The starting design was an 81-residue minibinder directed at an IS200/IS605 family transposase from an Anaerolineae bacterium.

Target sequence: MSYWSCFYHIVWATKYRQEIIILGMQPTIYDAITQKASQLGCKVLAMNSVPDHIHVAISIPPHIAVAKWVKDAKGLSTYAVNGNFSDLESPFKWQEGYGVVTFGEKNFPYVERYIARQQEHHQTGQIVDKLERIEELEMD

Starting binder sequence: NPEEKLDEARLSTAAIQMRNLAYDSKLALEKSGLGLSDAEIEKLVAPILEDFYKEAAKSISKKNQAALKEQQKGILARVMQ

The predicted pose of the binder on its target:
Amino acid sequence: MSYWSCFYHIVWATKYRQEIIILGMQPTIYDAITQKASQLGCKVLAMNSVPDHIHVAISIPPHIAVAKWVKDAKGLSTYAVNGNFSDLESPFKWQEGYGVVTFGEKNFPYVERYIARQQEHHQTGQIVDKLERIEELEMD
Amino acid sequence: NPEEKLDEARLSTAAIQMRNLAYDSKLALEKSGLGLSDAEIEKLVAPILEDFYKEAAKSISKKNQAALKEQQKGILARVMQ
Repeated sequence: MSYWSCFYHIVWATKYRQEIIILGMQPTIYDAITQKASQLGCKVLAMNSVPDHIHVAISIPPHIAVAKWVKDAKGLSTYAVNGNFSDLESPFKWQEGYGVVTFGEKNFPYVERYIARQQEHHQTGQIVDKLERIEELEMD
Repeated sequence: NPEEKLDEARLSTAAIQMRNLAYDSKLALEKSGLGLSDAEIEKLVAPILEDFYKEAAKSISKKNQAALKEQQKGILARVMQ
């Protein structure tokens, strides 16, 4: 067993950035994401969502492609939300693509607080571009 | 093993949600206009987390209930810094 310390902040949005994530959906989304992470030997360290996007701090083993985990997490969470919330105006879907940056272990407390306080950051416009990049550069 | 993996996922989800709830509750109290001190805010957030714990505990094993209760203490302390 090899030692590794590989931490990522990952962000992705709902299809067309539709504001469809409500508080009642969060357990369904988070269970699917954490279940898929566990299945692949990853560990979710922090996670939060606002109506149109989600932030995940996660450790991913070097032998697991970040893209594979993201694809699998999106797939399972999409299936779970549509199964549990059948009366949506349109089916729940994620947008293709994601943003990912690495962070060092010593910076986890900062990343964790940034993720936990998402509503405050987006309400005040005090955002960190590299932690939001795909959202601001591609969706505006 | 599938039941244990689901139990671990639910524990992880509960801890994530509890932390987010703690930050949201603190923020709402800070914005309330009531002029609450940090000590008063902590006294109001603590029972909110306890109520969340009680509901979340229904869906996880007794082993992981204890783990979540221990995390609850750390979450409150960290949020209040």

All structures and binding effects described here were computed, and none is an experimental finding.

The binder lay with its first helix along the target. At one end, its A9, T13 and Q17 met a target helix bearing P27, Y30, D31, T34 and Q35. In the middle, binder I16 rested against target Y30, V44 and M47, while binder N20 hydrogen-bonded to target N48 and the M47 backbone. Further along, binder R19, Y23 and L27 covered target E112, A116, R117 and E120. Binder R19 formed a salt bridge with target E112, as did R78 from the binder's third helix.

## Variant 1: R78→K

Introducing R78→K was predicted to raise binding greatly over the starting design. The lysine gave up arginine's salt bridge to target E112 and found no lasting partner. The binder shifted, bringing its L6 against target Q35, its T13 against target T34 and its R10 into a salt bridge with target D31. The benefit may have come from this reseating. This variant became the working design.

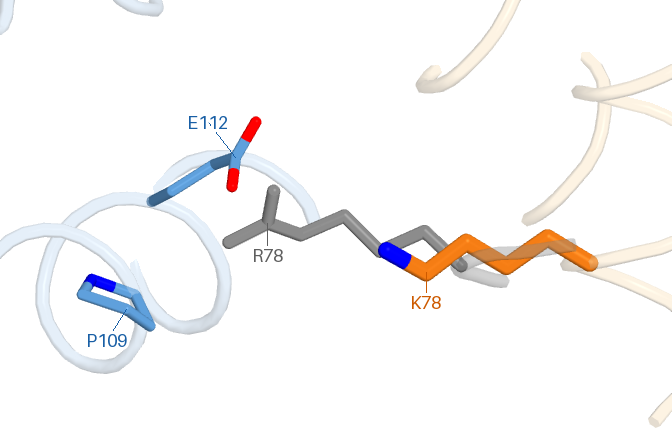
Binder R78→K near target P109 and E112, with the old side chain gray, the new one orange and target residues blue. Each close-up shows one of several predicted models, with close polar atoms joined by dashes; the discussion ignores those that don't recur across predictions.

## Variant 2: D24→Q

The predicted affinity conferred by D24→Q trailed that of the working design by a wide margin. On the first helix, aspartate had only grazed target A116 and Q119, whereas glutamine hydrogen-bonded to Q119 and the A116 backbone. Elsewhere, packing rearranged, with losses at target T34, L45 and M47 and gains at Y30, R113 and A116. These contacts did not clearly explain the decline, and the edit was set aside.

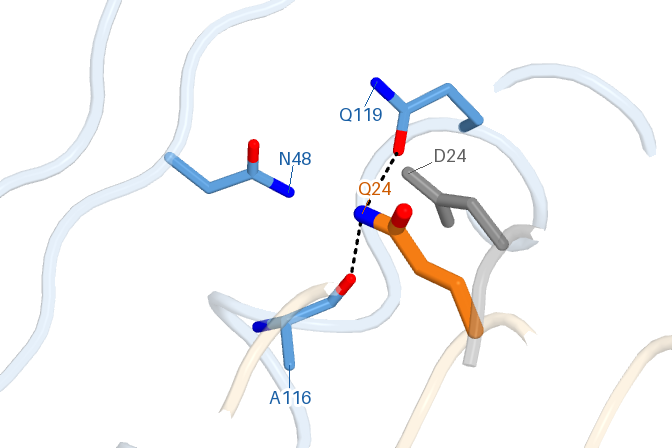
Binder D24→Q beside target N48, A116 and Q119.

## Variant 3: S12→E, D24→Q and S59→R

The combined S12→E, D24→Q and S59→R change helped predicted binding. Binder E12 lay against target T34, where serine had only brushed target V44, and binder Q24 bonded to the target's A116 backbone. From the binder's second helix, previously idle position 59 formed a salt bridge with target D31, and the pose moved. Since D24→Q alone had hurt, its companions probably supplied the gain or changed its setting. All three were carried forward.

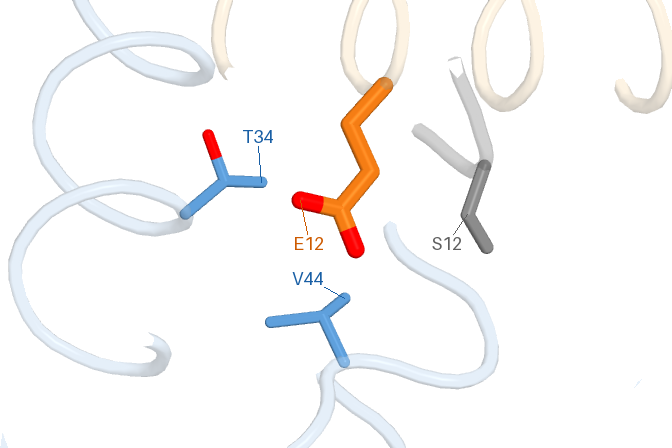
Binder S12→E beside target T34 and V44.

## Variant 4: T13→V, N20→Q and R59→L

The binder was modified through T13→V, N20→Q and R59→L, and its computed affinity fell sharply. Valine, lacking threonine's hydroxyl, lost the hydrogen bonds to target D31 and leaned on target T34 and M47. Glutamine kept the bond to the target's M47 backbone but not that to N48, and leucine could not pair with target D31. Any of these polar losses may have mattered, and none of the edits was kept.

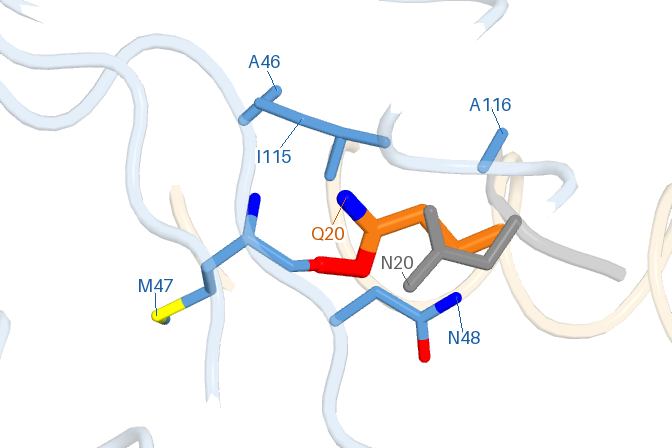
Binder N20→Q among target A46, M47, N48, I115 and A116.

## Variant 5: R10→Y and T13→A

What R10→Y and T13→A produced was much weaker predicted binding. Tyrosine replaced the salt bridge to target D31 with simple packing. Alanine touched target Y30, D31 and T34 but made neither of threonine's bonds to the D31 side chain and backbone. Covering a carboxylate while removing its polar partners was a plausible cost. The working design stayed as it was.

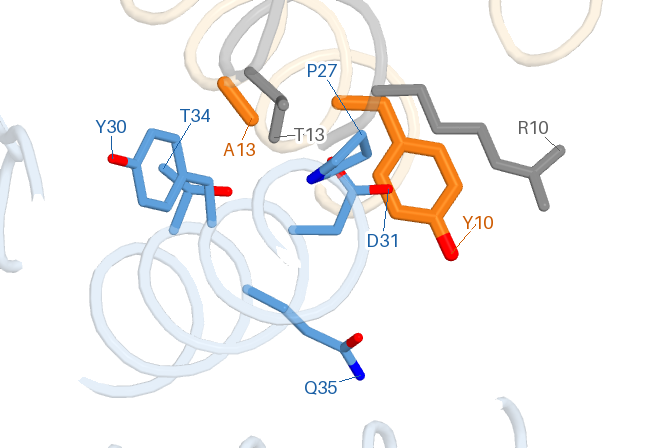
Binder T13→A and R10→Y facing target P27, Y30, D31, T34 and Q35.

## Variant 6: A9→L and V79→A

Introducing A9→L and V79→A was predicted to lower binding substantially. Leucine reached target T34 as well as Q35, which alanine had already touched, while binder R10 lost its bridge to target D31. Position 79, on the binder's third helix, had no stable contact with the target in either form. Crowding at position 9 or poorer packing within the binder could have been responsible. Both edits were dropped.

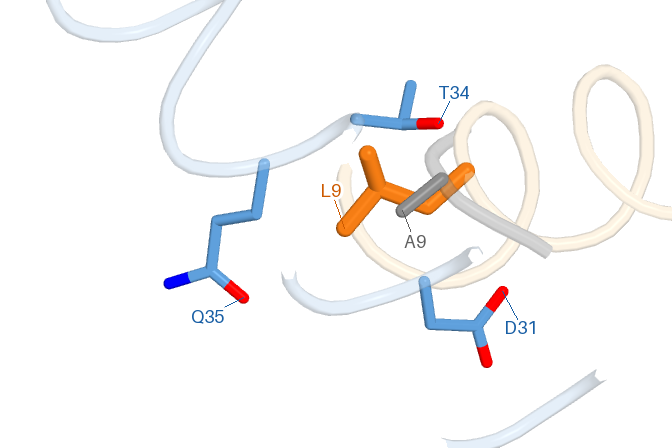
Binder A9→L beside target D31, T34 and Q35.

## Variant 7: Q17→M and L27→A

The modelled affinity conferred by Q17→M and L27→A exceeded that of the working design. Glutamine had rested on target Y30, whereas methionine covered both Y30 and P27, rings that suit a flexible, nonpolar side chain. Alanine retained leucine's contact with target R117 but no longer reached target E120. Either edit might have supplied the gain, and both entered the working design.

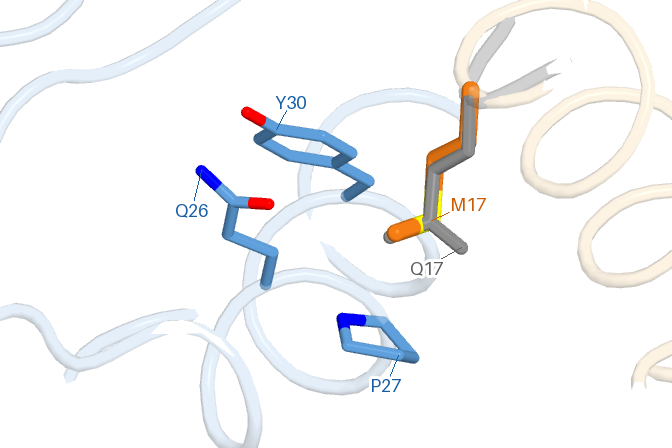
Binder Q17→M beside target Q26, P27 and Y30.

## Variant 8: M17→H

The M17→H change hurt predicted binding badly. Histidine stayed against target Y30 but exchanged target P27 for Q26. This single edit suggested that the patch preferred a pliable hydrophobic chain over its proline to a rigid, more polar ring. Methionine was retained.

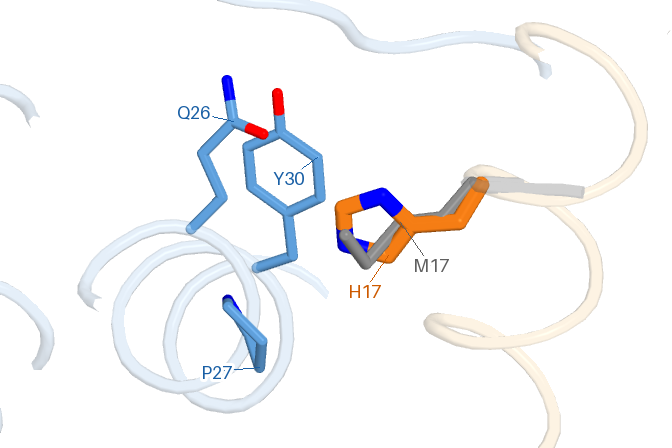
Binder M17→H beside target Q26, P27 and Y30.

## Variant 9: R10→Y, R19→E and Y23→W

With R10→Y, R19→E and Y23→W in place, the binder's expected affinity fell steeply. The salt bridges from binder positions 10 and 19 to target D31 and E112 disappeared, and the new glutamate put a negative charge close to E112. Tryptophan still met target R113 and A116 but lost tyrosine's packing and hydrogen bond with E112. Charge repulsion was a likely contributor, though it was not isolated. The edits were discarded.

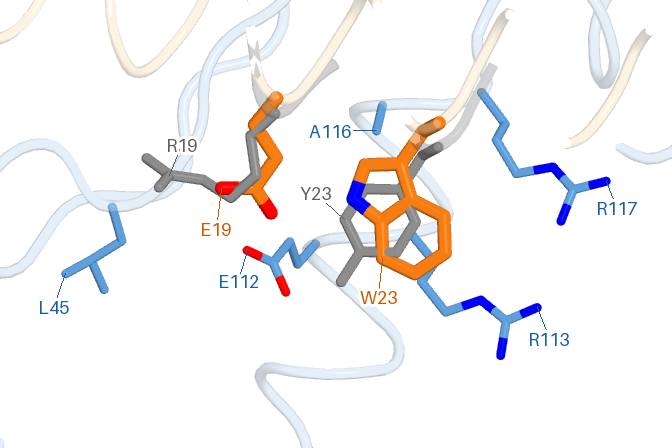
Binder Y23→W and R19→E near target L45, E112, R113, A116 and R117.

## Variant 10: T13→I

What T13→I yielded was far weaker binding in the prediction. Isoleucine sat against target Y30 and D31 without threonine's hydrogen bonds, and binder A9, R10 and E12 lost their contacts with the same target helix. Together with the valine and alanine variants, this pointed to a need for a small hydroxyl-bearing residue. Threonine stayed.

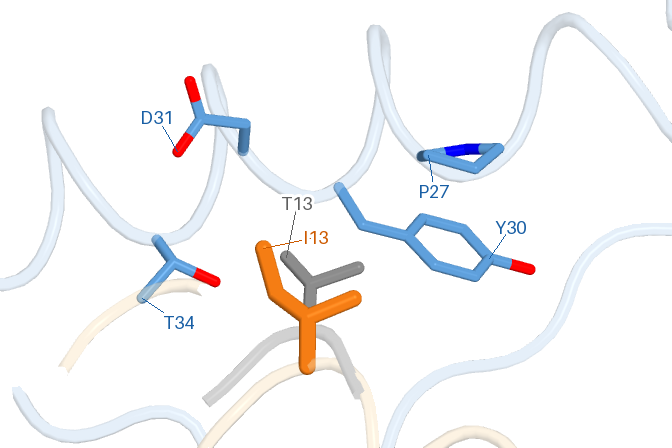
Binder T13→I facing target P27, Y30, D31 and T34.

## Variant 11: R10→K

Introducing R10→K was predicted to leave binding essentially intact. Lysine only skimmed target D31, with which arginine had formed a salt bridge. That bridge therefore seemed dispensable, perhaps because binder T13 and R59 also served the same aspartate. The working design kept arginine.

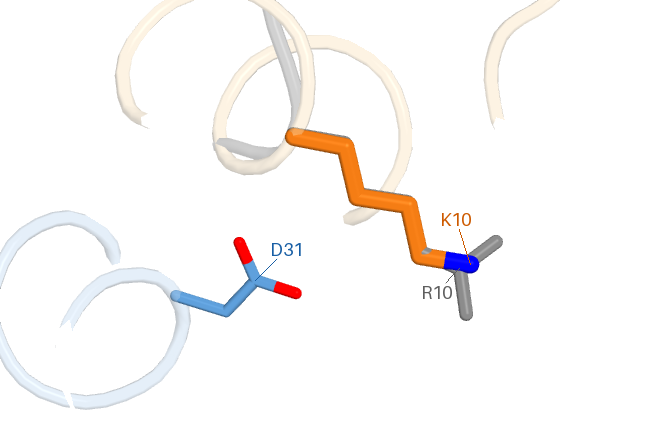
Binder R10→K near target D31.

## Variant 12: Y23→I

The computed affinity conferred by Y23→I fell far short of the working design's. Tyrosine had spanned target E112, R113 and A116 and hydrogen-bonded to E112. Isoleucine met only target R117, and the binder moved, altering contacts as far away as target Q35. The short, beta-branched side chain apparently could not fill the same space, and it was not adopted.

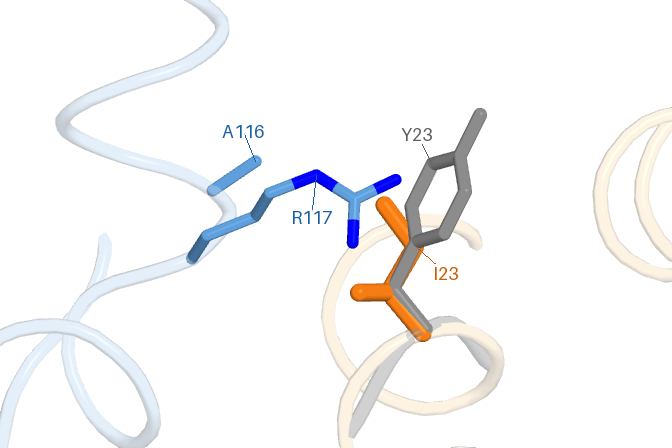
Binder Y23→I near target A116 and R117, with the old binder laid onto the new pose.

## Variant 13: E12→D and N20→H

The paired E12→D and N20→H change hurt modelled binding severely. Aspartate stayed on target T34 and added a salt bridge to target K43, while histidine preserved asparagine's contacts with target M47, N48 and A116. Nearby, however, binder Y23 let go of target E112, and binder Q24 lost its bond to target A116. The larger ring may have disturbed its neighbours. Neither edit was kept.

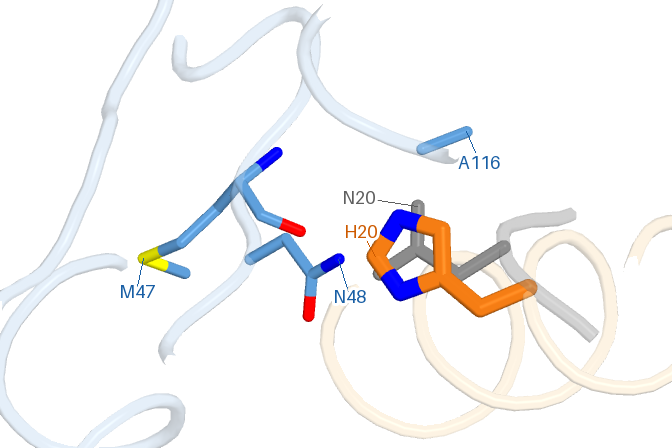
Binder N20→H beside target M47, N48 and A116.

## Variant 14: K31→R

When the binder was modified through K31→R, its predicted affinity held about steady. At this position late in the first helix, both side chains lay along target E120 and formed a salt bridge with it, so either positive residue appeared to serve. Lysine remained.

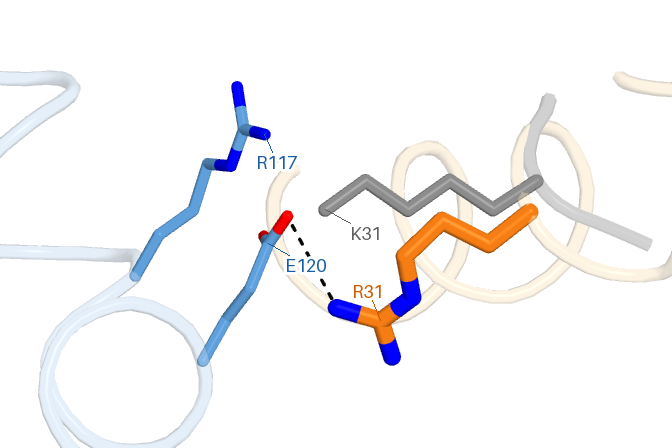
Binder K31→R near target R117 and E120.

## Variant 15: A27→K

What A27→K produced was weaker computed binding. Alanine had fitted against target R117, whereas lysine lost that contact and scarcely reached target E120. The binder also shifted along its contacts with target T34 and Q35. A long, positive side chain may have been unwelcome beside the target's arginine, and alanine was retained.

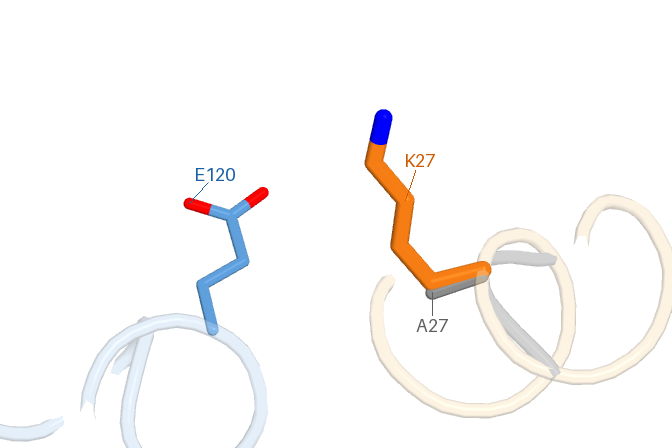
Binder A27→K near target E120, with the old binder laid onto the new pose.

## Variant 16: L6→G and R19→K

Introducing L6→G and R19→K left expected binding roughly unchanged. Glycine removed only a marginal contact with target Q35. Lysine preserved the packing and salt bridge with target E112 and added a hydrogen bond to the target's L45 backbone, while binder R10 lost its bridge to target D31. Positive charge at position 19 seemed to matter more than its exact form. The edits were not carried forward.

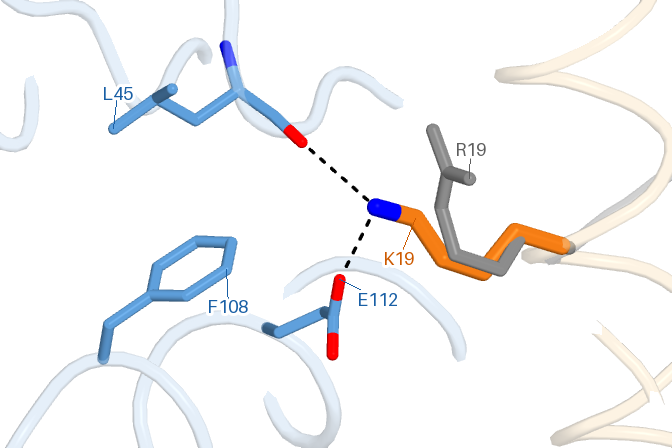
Binder R19→K among target L45, F108 and E112.

## Variant 17: L6→H and N20→H

The predicted affinity conferred by L6→H and N20→H lagged far behind that of the working design. Leucine had hardly met the target, while asparagine had engaged target M47, N48 and A116. The variant could not be placed reliably, so no new contacts could explain the result. Histidine at position 20 was again a suspect, though never tested alone. Both edits were rejected.

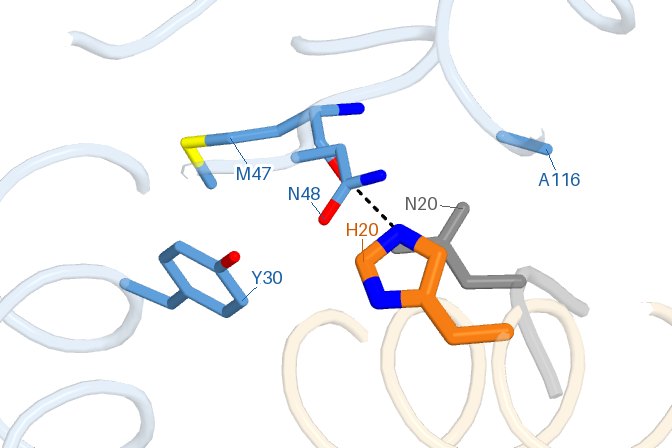
Binder N20→H with target Y30, M47, N48 and A116.

## Variant 18: E12→V, Y23→L and A27→E

The combined E12→V, Y23→L and A27→E change was about neutral for predicted binding. Valine maintained contact with target T34. Leucine lacked tyrosine's hydrogen bond but, unlike isoleucine, still covered target E112, R113 and A116, suggesting that coverage mattered more. Glutamate formed a salt bridge with target R117 while approaching the like-charged target E120, and binder K78 lost a bridge it had by then formed with target E112. Gains and losses may have cancelled, and the working design was unchanged.

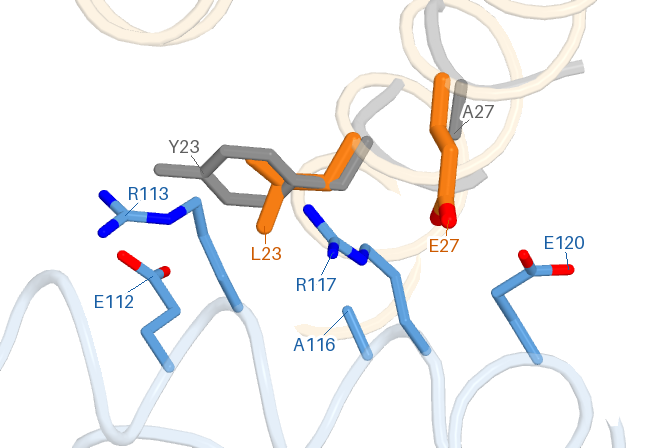
Binder Y23→L and A27→E near target E112, R113, A116, R117 and E120.

## Variant 19: R59→K

The binder was altered through R59→K, and its modelled affinity fell. Arginine had bridged from the second helix to target D31, but lysine made no persistent contact. The longer reach and broader charged tip of arginine were probably needed across this gap, and it was kept.

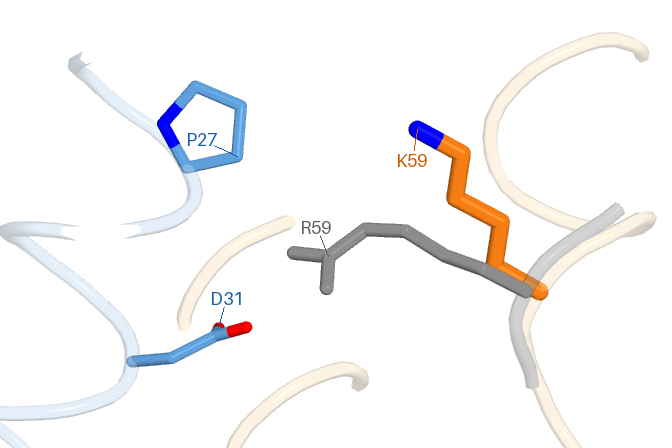
Binder R59→K near target P27 and D31.

## The resulting design and the target's preferences

The best design overall was variant 7, which carried S12→E, Q17→M, D24→Q, L27→A, S59→R and R78→K. It was predicted to bind far better than the starting design, and its interface was modelled with confidence.

Final binder sequence: NPEEKLDEARLETAAIMMRNLAYQSKAALEKSGLGLSDAEIEKLVAPILEDFYKEAAKRISKKNQAALKEQQKGILAKVMQ

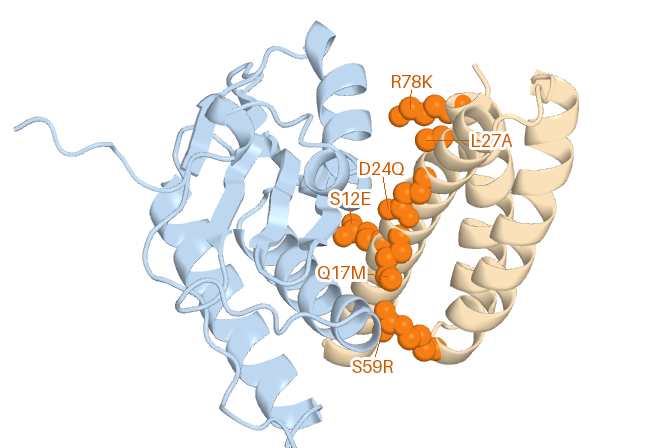
The whole final complex, with the target pale blue, the binder pale orange and the side chains that differ from the start as orange spheres.

The predictions favored an interface carried by the binder's first helix, with polar partners for target D31: threonine at position 13, supported by arginine at 59 on the second helix. Alongside these, they favored methionine at 17 over target P27 and Y30, and asparagine at 20 against the target's M47 backbone. Binder I16 covered target V44 and M47 but was never varied.

Further along, the predictions favored a positive residue at 19 for target E112, and a side chain at 23 that spanned target E112, R113 and A116, as tyrosine did and leucine did in one combination. Alanine suited position 27, and either lysine or arginine served at 10 and 31. Lysine was preferred at 78, possibly through its effect on the pose.

The clearest choices to avoid, each predicted to weaken binding on its own, were isoleucine at 13 or 23, histidine at 17, and lysine at 27 or 59. Glutamine at 24 fared well only in company with the edits at 12 and 59. On the less direct evidence of combined edits, the predictions also disfavored negative charge at 19, tyrosine at 10, and larger side chains at 9 or 20.